# Side-chain substitutions in a minibinder against a DUF6078 family protein

The target was a DUF6078 family protein from Prevotella, possibly a single domain of it.

Target sequence: IMPIKNKLTVPHNYPVCLHHDCPLAASCLHHIAFDNLIKQEEFLRLISPNKCTKDDGCPYYRCSNTVKYARGFTGFQKQMFPQQYEQFMTTLVLQFGRNQYFARRRGEIILPPEDQQIIRTLLQQIGADPSMDFDNYEELICWDV

Starting binder sequence: MDLSKMTPEEIIEYLKSLMEKAKENPNFDDVMFLFRRLSFTYEIDRKGKGLFSEEQRKELDKLLEQVLELFDKFEEEEQ

Modelled complex:
Amino acid sequence: IMPIKNKLTVPHNYPVCLHHDCPLAASCLHHIAFDNLIKQEEFLRLISPNKCTKDDGCPYYRCSNTVKYARGFTGFQKQMFPQQYEQFMTTLVLQFGRNQYFARRRGEIILPPEDQQIIRTLLQQIGADPSMDFDNYEELICWDV
Amino acid sequence: MDLSKMTPEEIIEYLKSLMEKAKENPNFDDVMFLFRRLSFTYEIDRKGKGLFSEEQRKELDKLLEQVLELFDKFEEEEQ
Repeated sequence: IMPIKNKLTVPHNYPVCLHHDCPLAASCLHHIAFDNLIKQEEFLRLISPNKCTKDDGCPYYRCSNTVKYARGFTGFQKQMFPQQYEQFMTTLVLQFGRNQYFARRRGEIILPPEDQQIIRTLLQQIGADPSMDFDNYEELICWDV
Repeated sequence: MDLSKMTPEEIIEYLKSLMEKAKENPNFDDVMFLFRRLSFTYEIDRKGKGLFSEEQRKELDKLLEQVLELFDKFEEEEQ
């Protein structure tokens, strides 16, 4: 069972769009950010209003769909033979560095889908179970500009 | 040390000496070196159709638990 968290933490100074009449407004990160940041921010970084096309072709549209992130893999070692785990740890320490490996292992650094796939591919390559679950999963918004 | 040219008894004695040094002055590189030698030892046993006795495998398992505990300590220190 995977814990899913929906967090709306709008980055400071994320560009906002004030067009509430845009048919995509409810799903556009820039308008969602406007509704959120106007409540507490003294200054807003505004997308120039005349640049929004208010249609499917708007160059500033950013979908609010969540992305599934993972945190932690403290349970993987128990599900591998010693040689598999040694190879797993060696490869990831070389890729991320020692401190960054441990931070990812304990869940301090979140794992985007790309890193999850790297780890699952490695598990398959060393003969371990590539379907092992990470410690936790989070559904988060990717705040691209 | 070429572990493939050693007896099981010699390998275990060598790994225990590495563990003693690792416990005396713990550092990541030394524990990682020990872990690689230990992992290779398990591979020797697997490919050699059980060259190690049941008692000797229990000793290897004990060393593995100690290695994993040392890695846990390194992880805790980085929090």

All structures and binding outcomes here were computed, and no affinity measurement supports them.

## The surface around target F102

The first mutant, F28->P, replaced a ring in binder helix 2 that lay against target M89, V93, R98 and F102. Predicted binding was much weaker than for the starting design, and no reliable complex emerged. Proline probably left this broad patch uncovered, and it may also have distorted the helix.

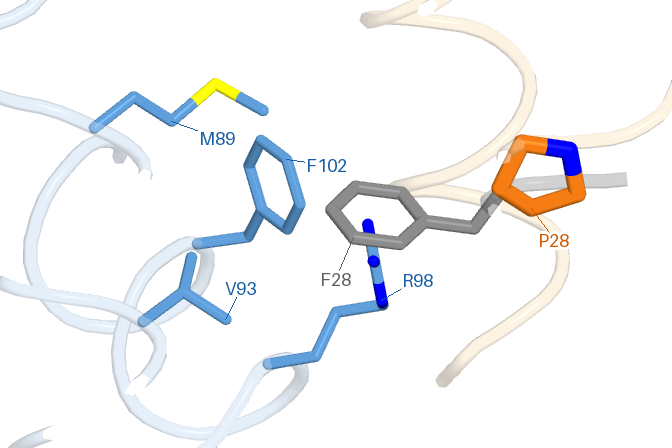
F28->P beside target M89, V93, R98 and F102, with the old side chain gray, the new one orange and target residues blue. Only one of the repeated predictions is pictured each time, with dashes for its possible hydrogen bonds; some don't hold up in repeat predictions, and the text doesn't count them.

In F74->M + Q79->W, the original helix 3 phenylalanine had only grazed target F102, while the terminal glutamine rested on target R106. The predicted effect was negative. M74 made no lasting contact and W79 merely brushed R106, so the larger terminal side chain apparently added little useful surface.

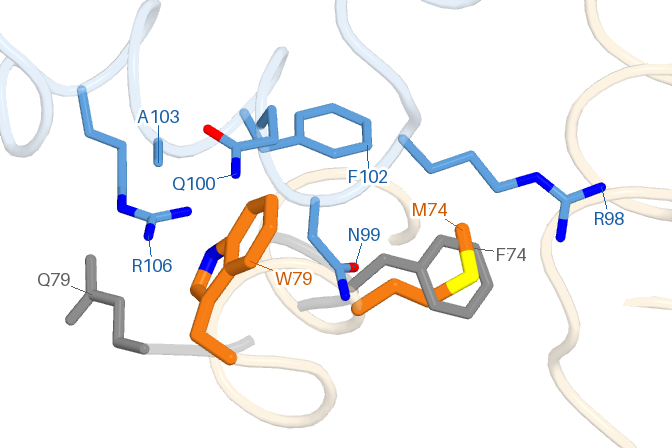
F74->M + Q79->W near target R98, F102 and R106, with the old binder laid onto the new pose.

E78->W + Q79->S altered the same end of the binder, where E78 formed a salt bridge with target R98 and touched target N99, and Q79 met target R106. Binding was predicted to be weaker. W78 lay against target R98 and F102 and S79 hydrogen-bonded to R106, but binder F28 lost contact with target M89. The new interactions may not have repaid that loss and the missing salt bridge.

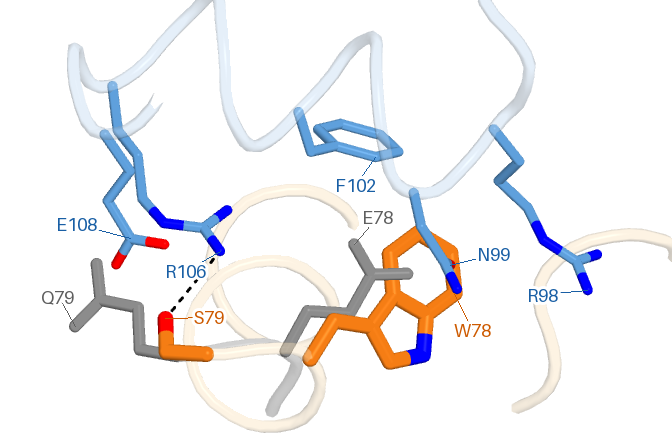
E78->W + Q79->S beside target R98, N99, F102 and R106.

## The charged patches at target E86 and R105

F35->Y + R36->Y changed two neighbors in helix 2. F35 had covered target Y85 and E86, and R36 had formed a salt bridge with E86. The predicted effect was strongly negative, and the mutant could not be placed with confidence. Losing the charge pair or burying a new hydroxyl could each have been responsible.

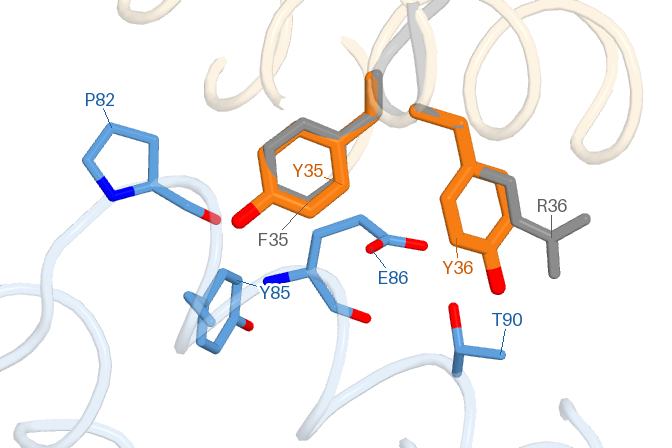
F35->Y + R36->Y near target Y85 and E86, with the mutant laid onto the earlier design's pose.

The mutant F35->R + L64->D replaced the ring over target Y85 and E86 along with a helix 3 leucine that touched target P82. Predicted binding was far weaker, with no dependable binding geometry. Both substitutions put charges into nonpolar contacts, where shedding water would probably be costly.

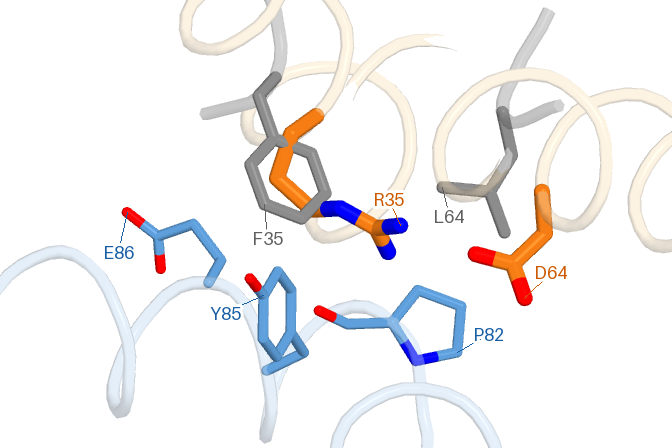
F35->R + L64->D beside target P82, Y85 and E86.

Before E75->W + Q79->Y, binder E75 lay against target F102 and paired with target R105, and Q79 touched target R106. The pair had a large negative predicted effect and left the pose uncertain. Two bulky rings may have fitted poorly here, and neither could replace the charge that complemented R105.

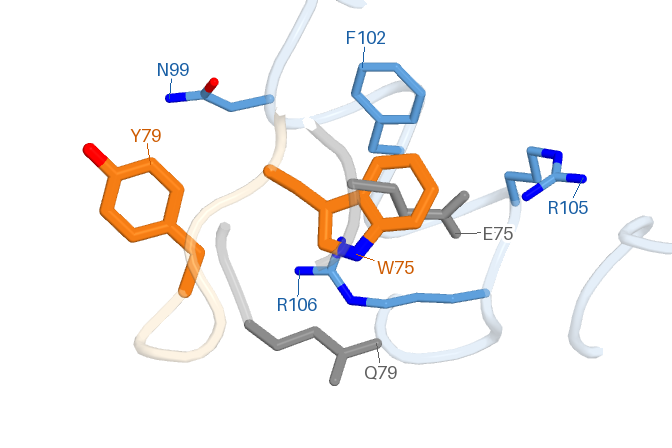
E75->W + Q79->Y near target F102, R105 and R106, with the mutant laid onto the earlier design's pose.

S39->K lengthened a small helix 2 residue that sat against target E86. Predicted binding became much weaker, and no convincing complex was found. Although lysine can pair with glutamate, there was probably too little room for it.

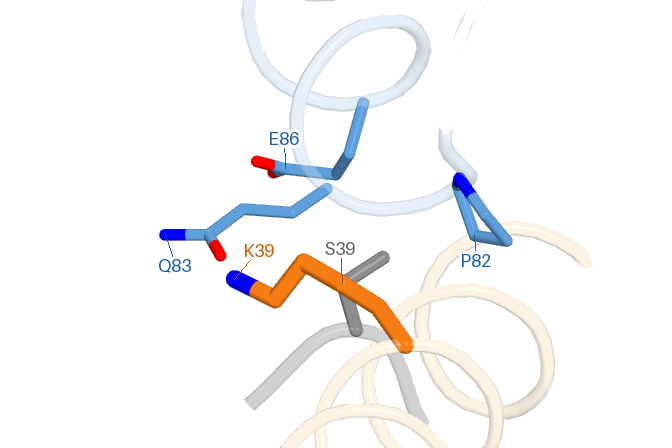
S39->K beside target P82, Q83 and E86.

S39->Y put an uncharged ring at the same contact with target E86. Here too the predicted effect was strongly negative and the pose unreliable. The similar results for two chemically different large residues suggested that size limited this position.

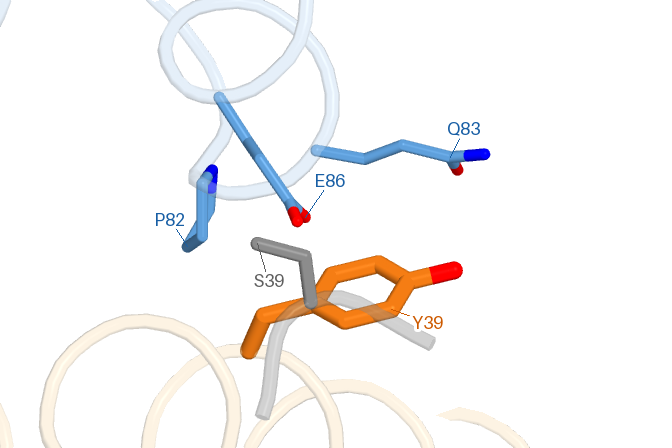
S39->Y beside target P82, Q83 and E86.

## The nonpolar side chains of helices 2 and 3

F40->S removed a helix 2 ring that made no persistent contact with the target. Predicted binding was stronger, and this mutant became the best design so far, with S40 kept in all later mutants. The serine made no persistent contact either, so the interface did not explain the gain. An indirect effect on the binder's own packing was possible.

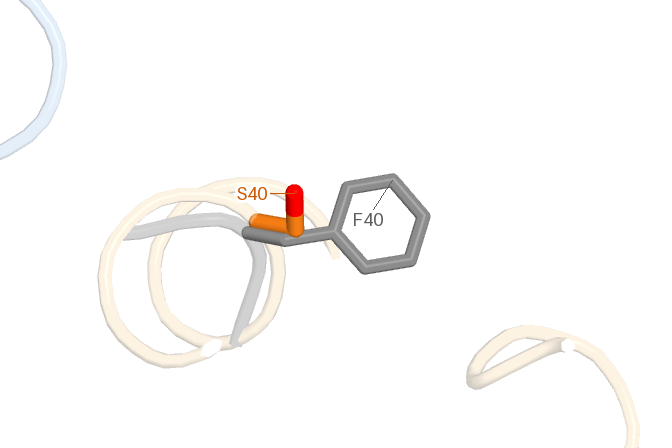
F40->S, with no target residue close enough to be drawn.

With F35->K, the ring over target Y85 and E86 was exchanged on its own. Relative to the best design so far, predicted binding was far weaker, and the complex was no longer well defined. A flexible, charged chain was probably a poor substitute for a flat nonpolar face, even next to an acidic residue.

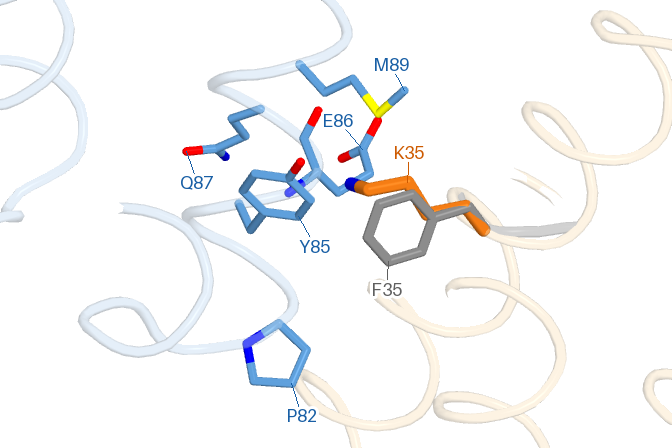
F35->K near target P82, Y85, E86 and M89, with the mutant laid onto the earlier design's pose.

F28->I kept a hydrophobic residue at the contact with target M89, V93, R98 and F102. The predicted effect was sharply negative, with no trustworthy pose. Together with the proline result, this suggested that the site needed the reach and breadth of an aromatic ring.

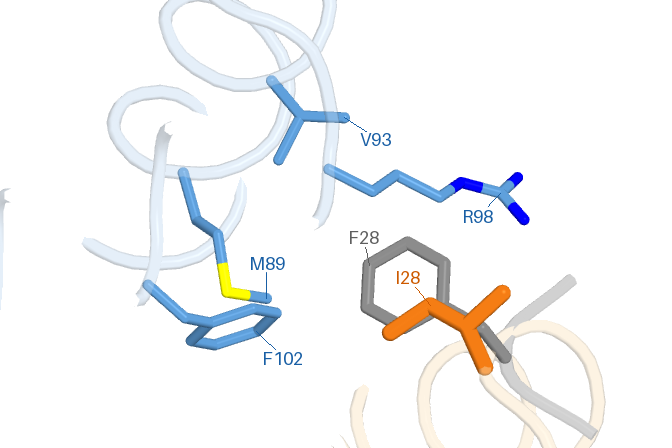
F28->I beside target M89, V93, R98 and F102.

F71->W enlarged a helix 3 ring that rested on target M89. The mutant was predicted to bind much more weakly and had no clear placement on the target. The indole may have been too large for the space that phenylalanine filled.

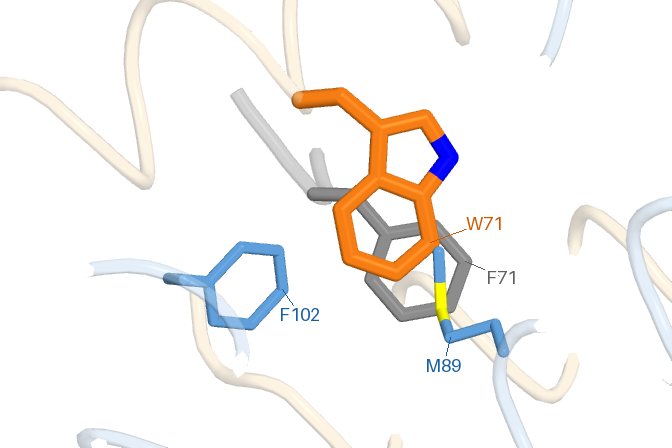
F71->W beside target M89 and F102.

M32->S + Q79->E replaced a helix 2 methionine touching target M89 and T90, and the glutamine next to target R106. A large negative effect was predicted, and the pose was in doubt. Glutamate should suit a nearby arginine, which made the lost methionine packing the likelier cause, although neither substitution was tested alone.

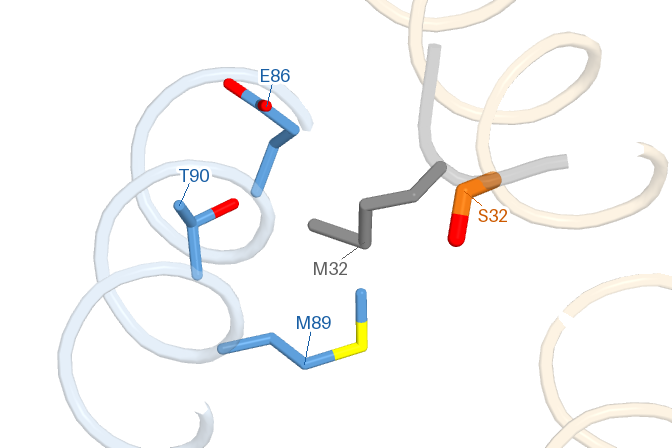
M32->S beside target E86, M89 and T90.

## The contacts along helix 3

L68->Y changed a helix 3 leucine that lay against target Y85. The predicted effect was positive, so Y68 joined S40 in the best design so far. The tyrosine kept the Y85 contact and also reached Q77 in a target loop. Its longer, flatter side chain probably covered more of this partly polar surface.

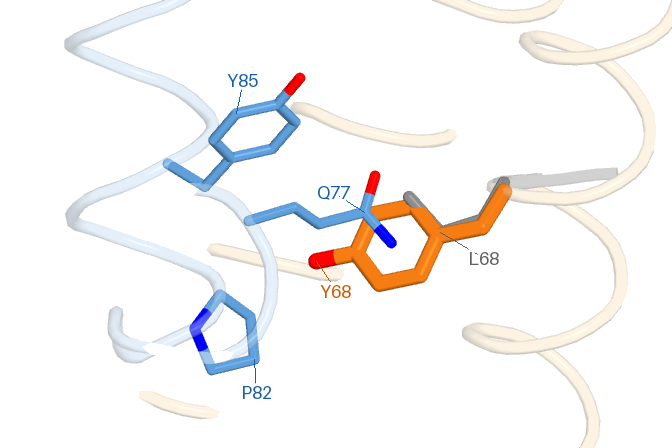
L68->Y beside target Q77, P82 and Y85.

F74->W enlarged a ring that, in the updated design, only skimmed target R98. Predicted binding was weaker. W74 made just a glancing contact with target F102. Like methionine before it, tryptophan found little to engage from this position, and the contacts gave no clear reason for the decline.

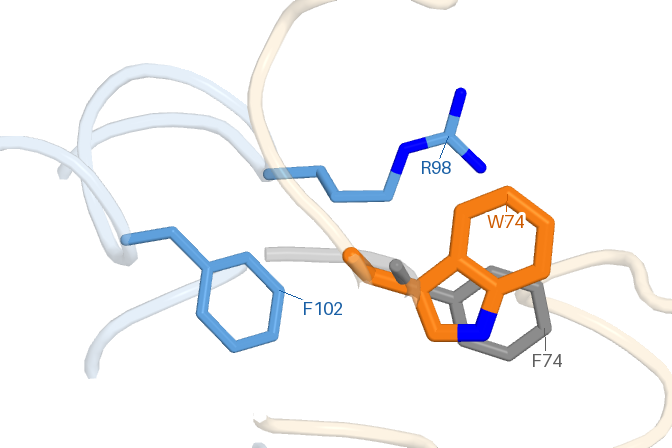
F74->W beside target R98 and F102.

E75->L removed a glutamate that now touched target F102 and R106 and formed a salt bridge with target R105. This had a negative predicted effect. L75 still touched F102 and R106, and binder F71 gained contact with F102, but the salt bridge was gone. Binder F28 also lost target M89 and V93, and binder S39 lost target Q83. The charge pair may therefore have helped to seat the whole binder.

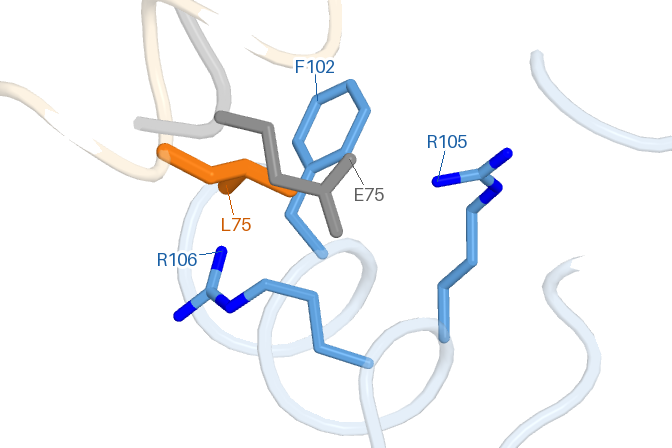
E75->L beside target F102, R105 and R106.

## The surface from target Q77 to F102

F35->N placed a small amide where the ring had covered target Y85 and E86. Predicted binding was much weaker. N35 touched E86 but not Y85, and binder S39 lost a hydrogen bond to the backbone of target P82, present in the best design so far. Every replacement at position 35 had added polarity, and the results were consistent with a need for a nonpolar ring against Y85.

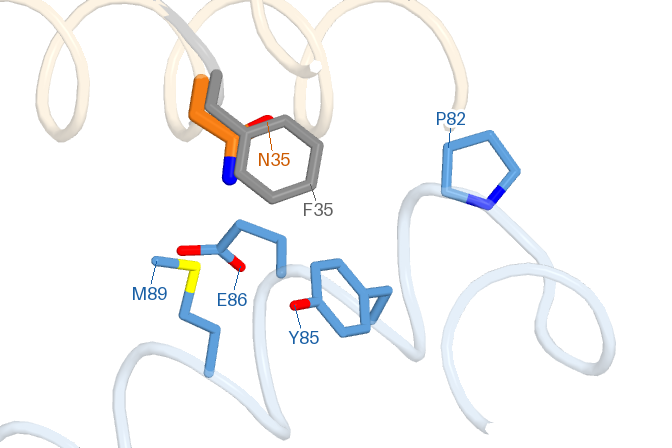
F35->N beside target P82, Y85, E86 and M89.

Y68->H shortened the aromatic residue spanning target Q77 and Y85. The predicted effect was strongly negative. H68 nevertheless touched both residues and added a hydrogen bond to Q77, so the contacts alone did not account for the result. Since leucine had also been tolerated, histidine may have been too polar for this site.

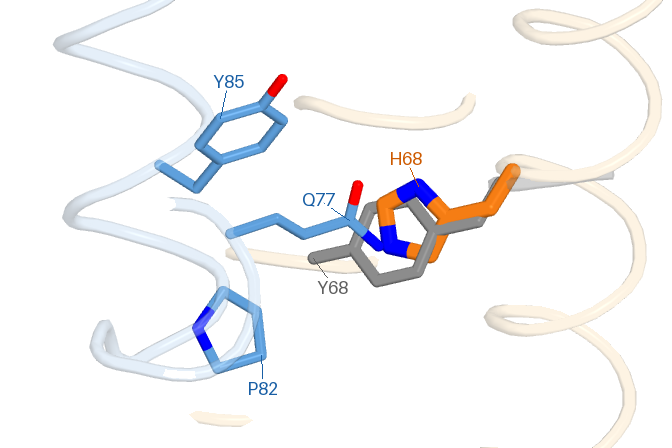
Y68->H beside target Q77, P82 and Y85.

F28->W + Y42->I changed both ends of the helix 2 contact surface. F28 had covered target M89, V93, R98 and F102, while Y42 had rested on target P82. Predicted binding was stronger, and both substitutions were kept. W28 retained M89, R98 and F102 but not V93, and I42 still touched P82. Binder S39 now packed against P82 in place of its backbone hydrogen bond, binder R46 reached target F81, and binder M32 lost target M89. The binder may have settled into a better fit, but neither substitution could be credited separately.

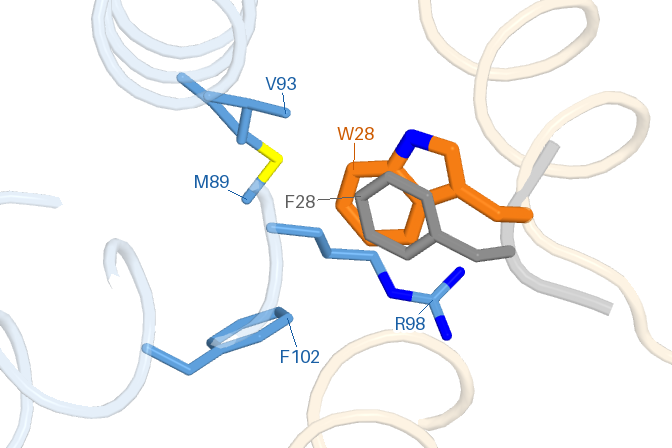
F28->W beside target M89, V93, R98 and F102.

## The assembled interface

The best design overall carried F28->W + F40->S + Y42->I + L68->Y. Its predicted binding was much stronger than that of the starting design, and its interface was modelled with confidence.

Final binder sequence: MDLSKMTPEEIIEYLKSLMEKAKENPNWDDVMFLFRRLSSTIEIDRKGKGLFSEEQRKELDKLLEQVYELFDKFEEEEQ

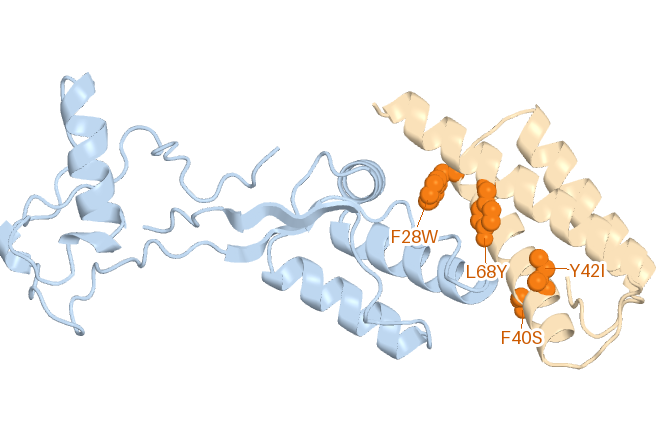
The whole final complex, with the target pale blue, the binder pale orange and the side chains that differ from the start as orange spheres.

The predictions favored a core of aromatic binder residues, each sized to its site. Position 28 took phenylalanine or tryptophan against target M89, R98 and F102. Phenylalanine was preferred at 35, over target Y85 and E86, and at 71, against target M89. Tyrosine was best at 68, where it spanned target Q77 and Y85. Around target P82, the favored design had a small serine at 39 and nonpolar residues at 42 and 64. Away from the contacts, serine was preferred to phenylalanine at 40.

Complementary charges bordered this core. Binder R36 paired with target E86, binder E75 with target R105 and R106, and binder E78 with target R98. Only E75 was tested alone, but every mutant that removed one of these charges had weaker predicted binding.

The predictions argued against proline or isoleucine at 28, polar or charged residues at 35, large side chains at 39, histidine at 68, and tryptophan at 71 or 74. They also favored keeping the salt bridges at the binder's C-terminal end over trading them for hydrophobic bulk.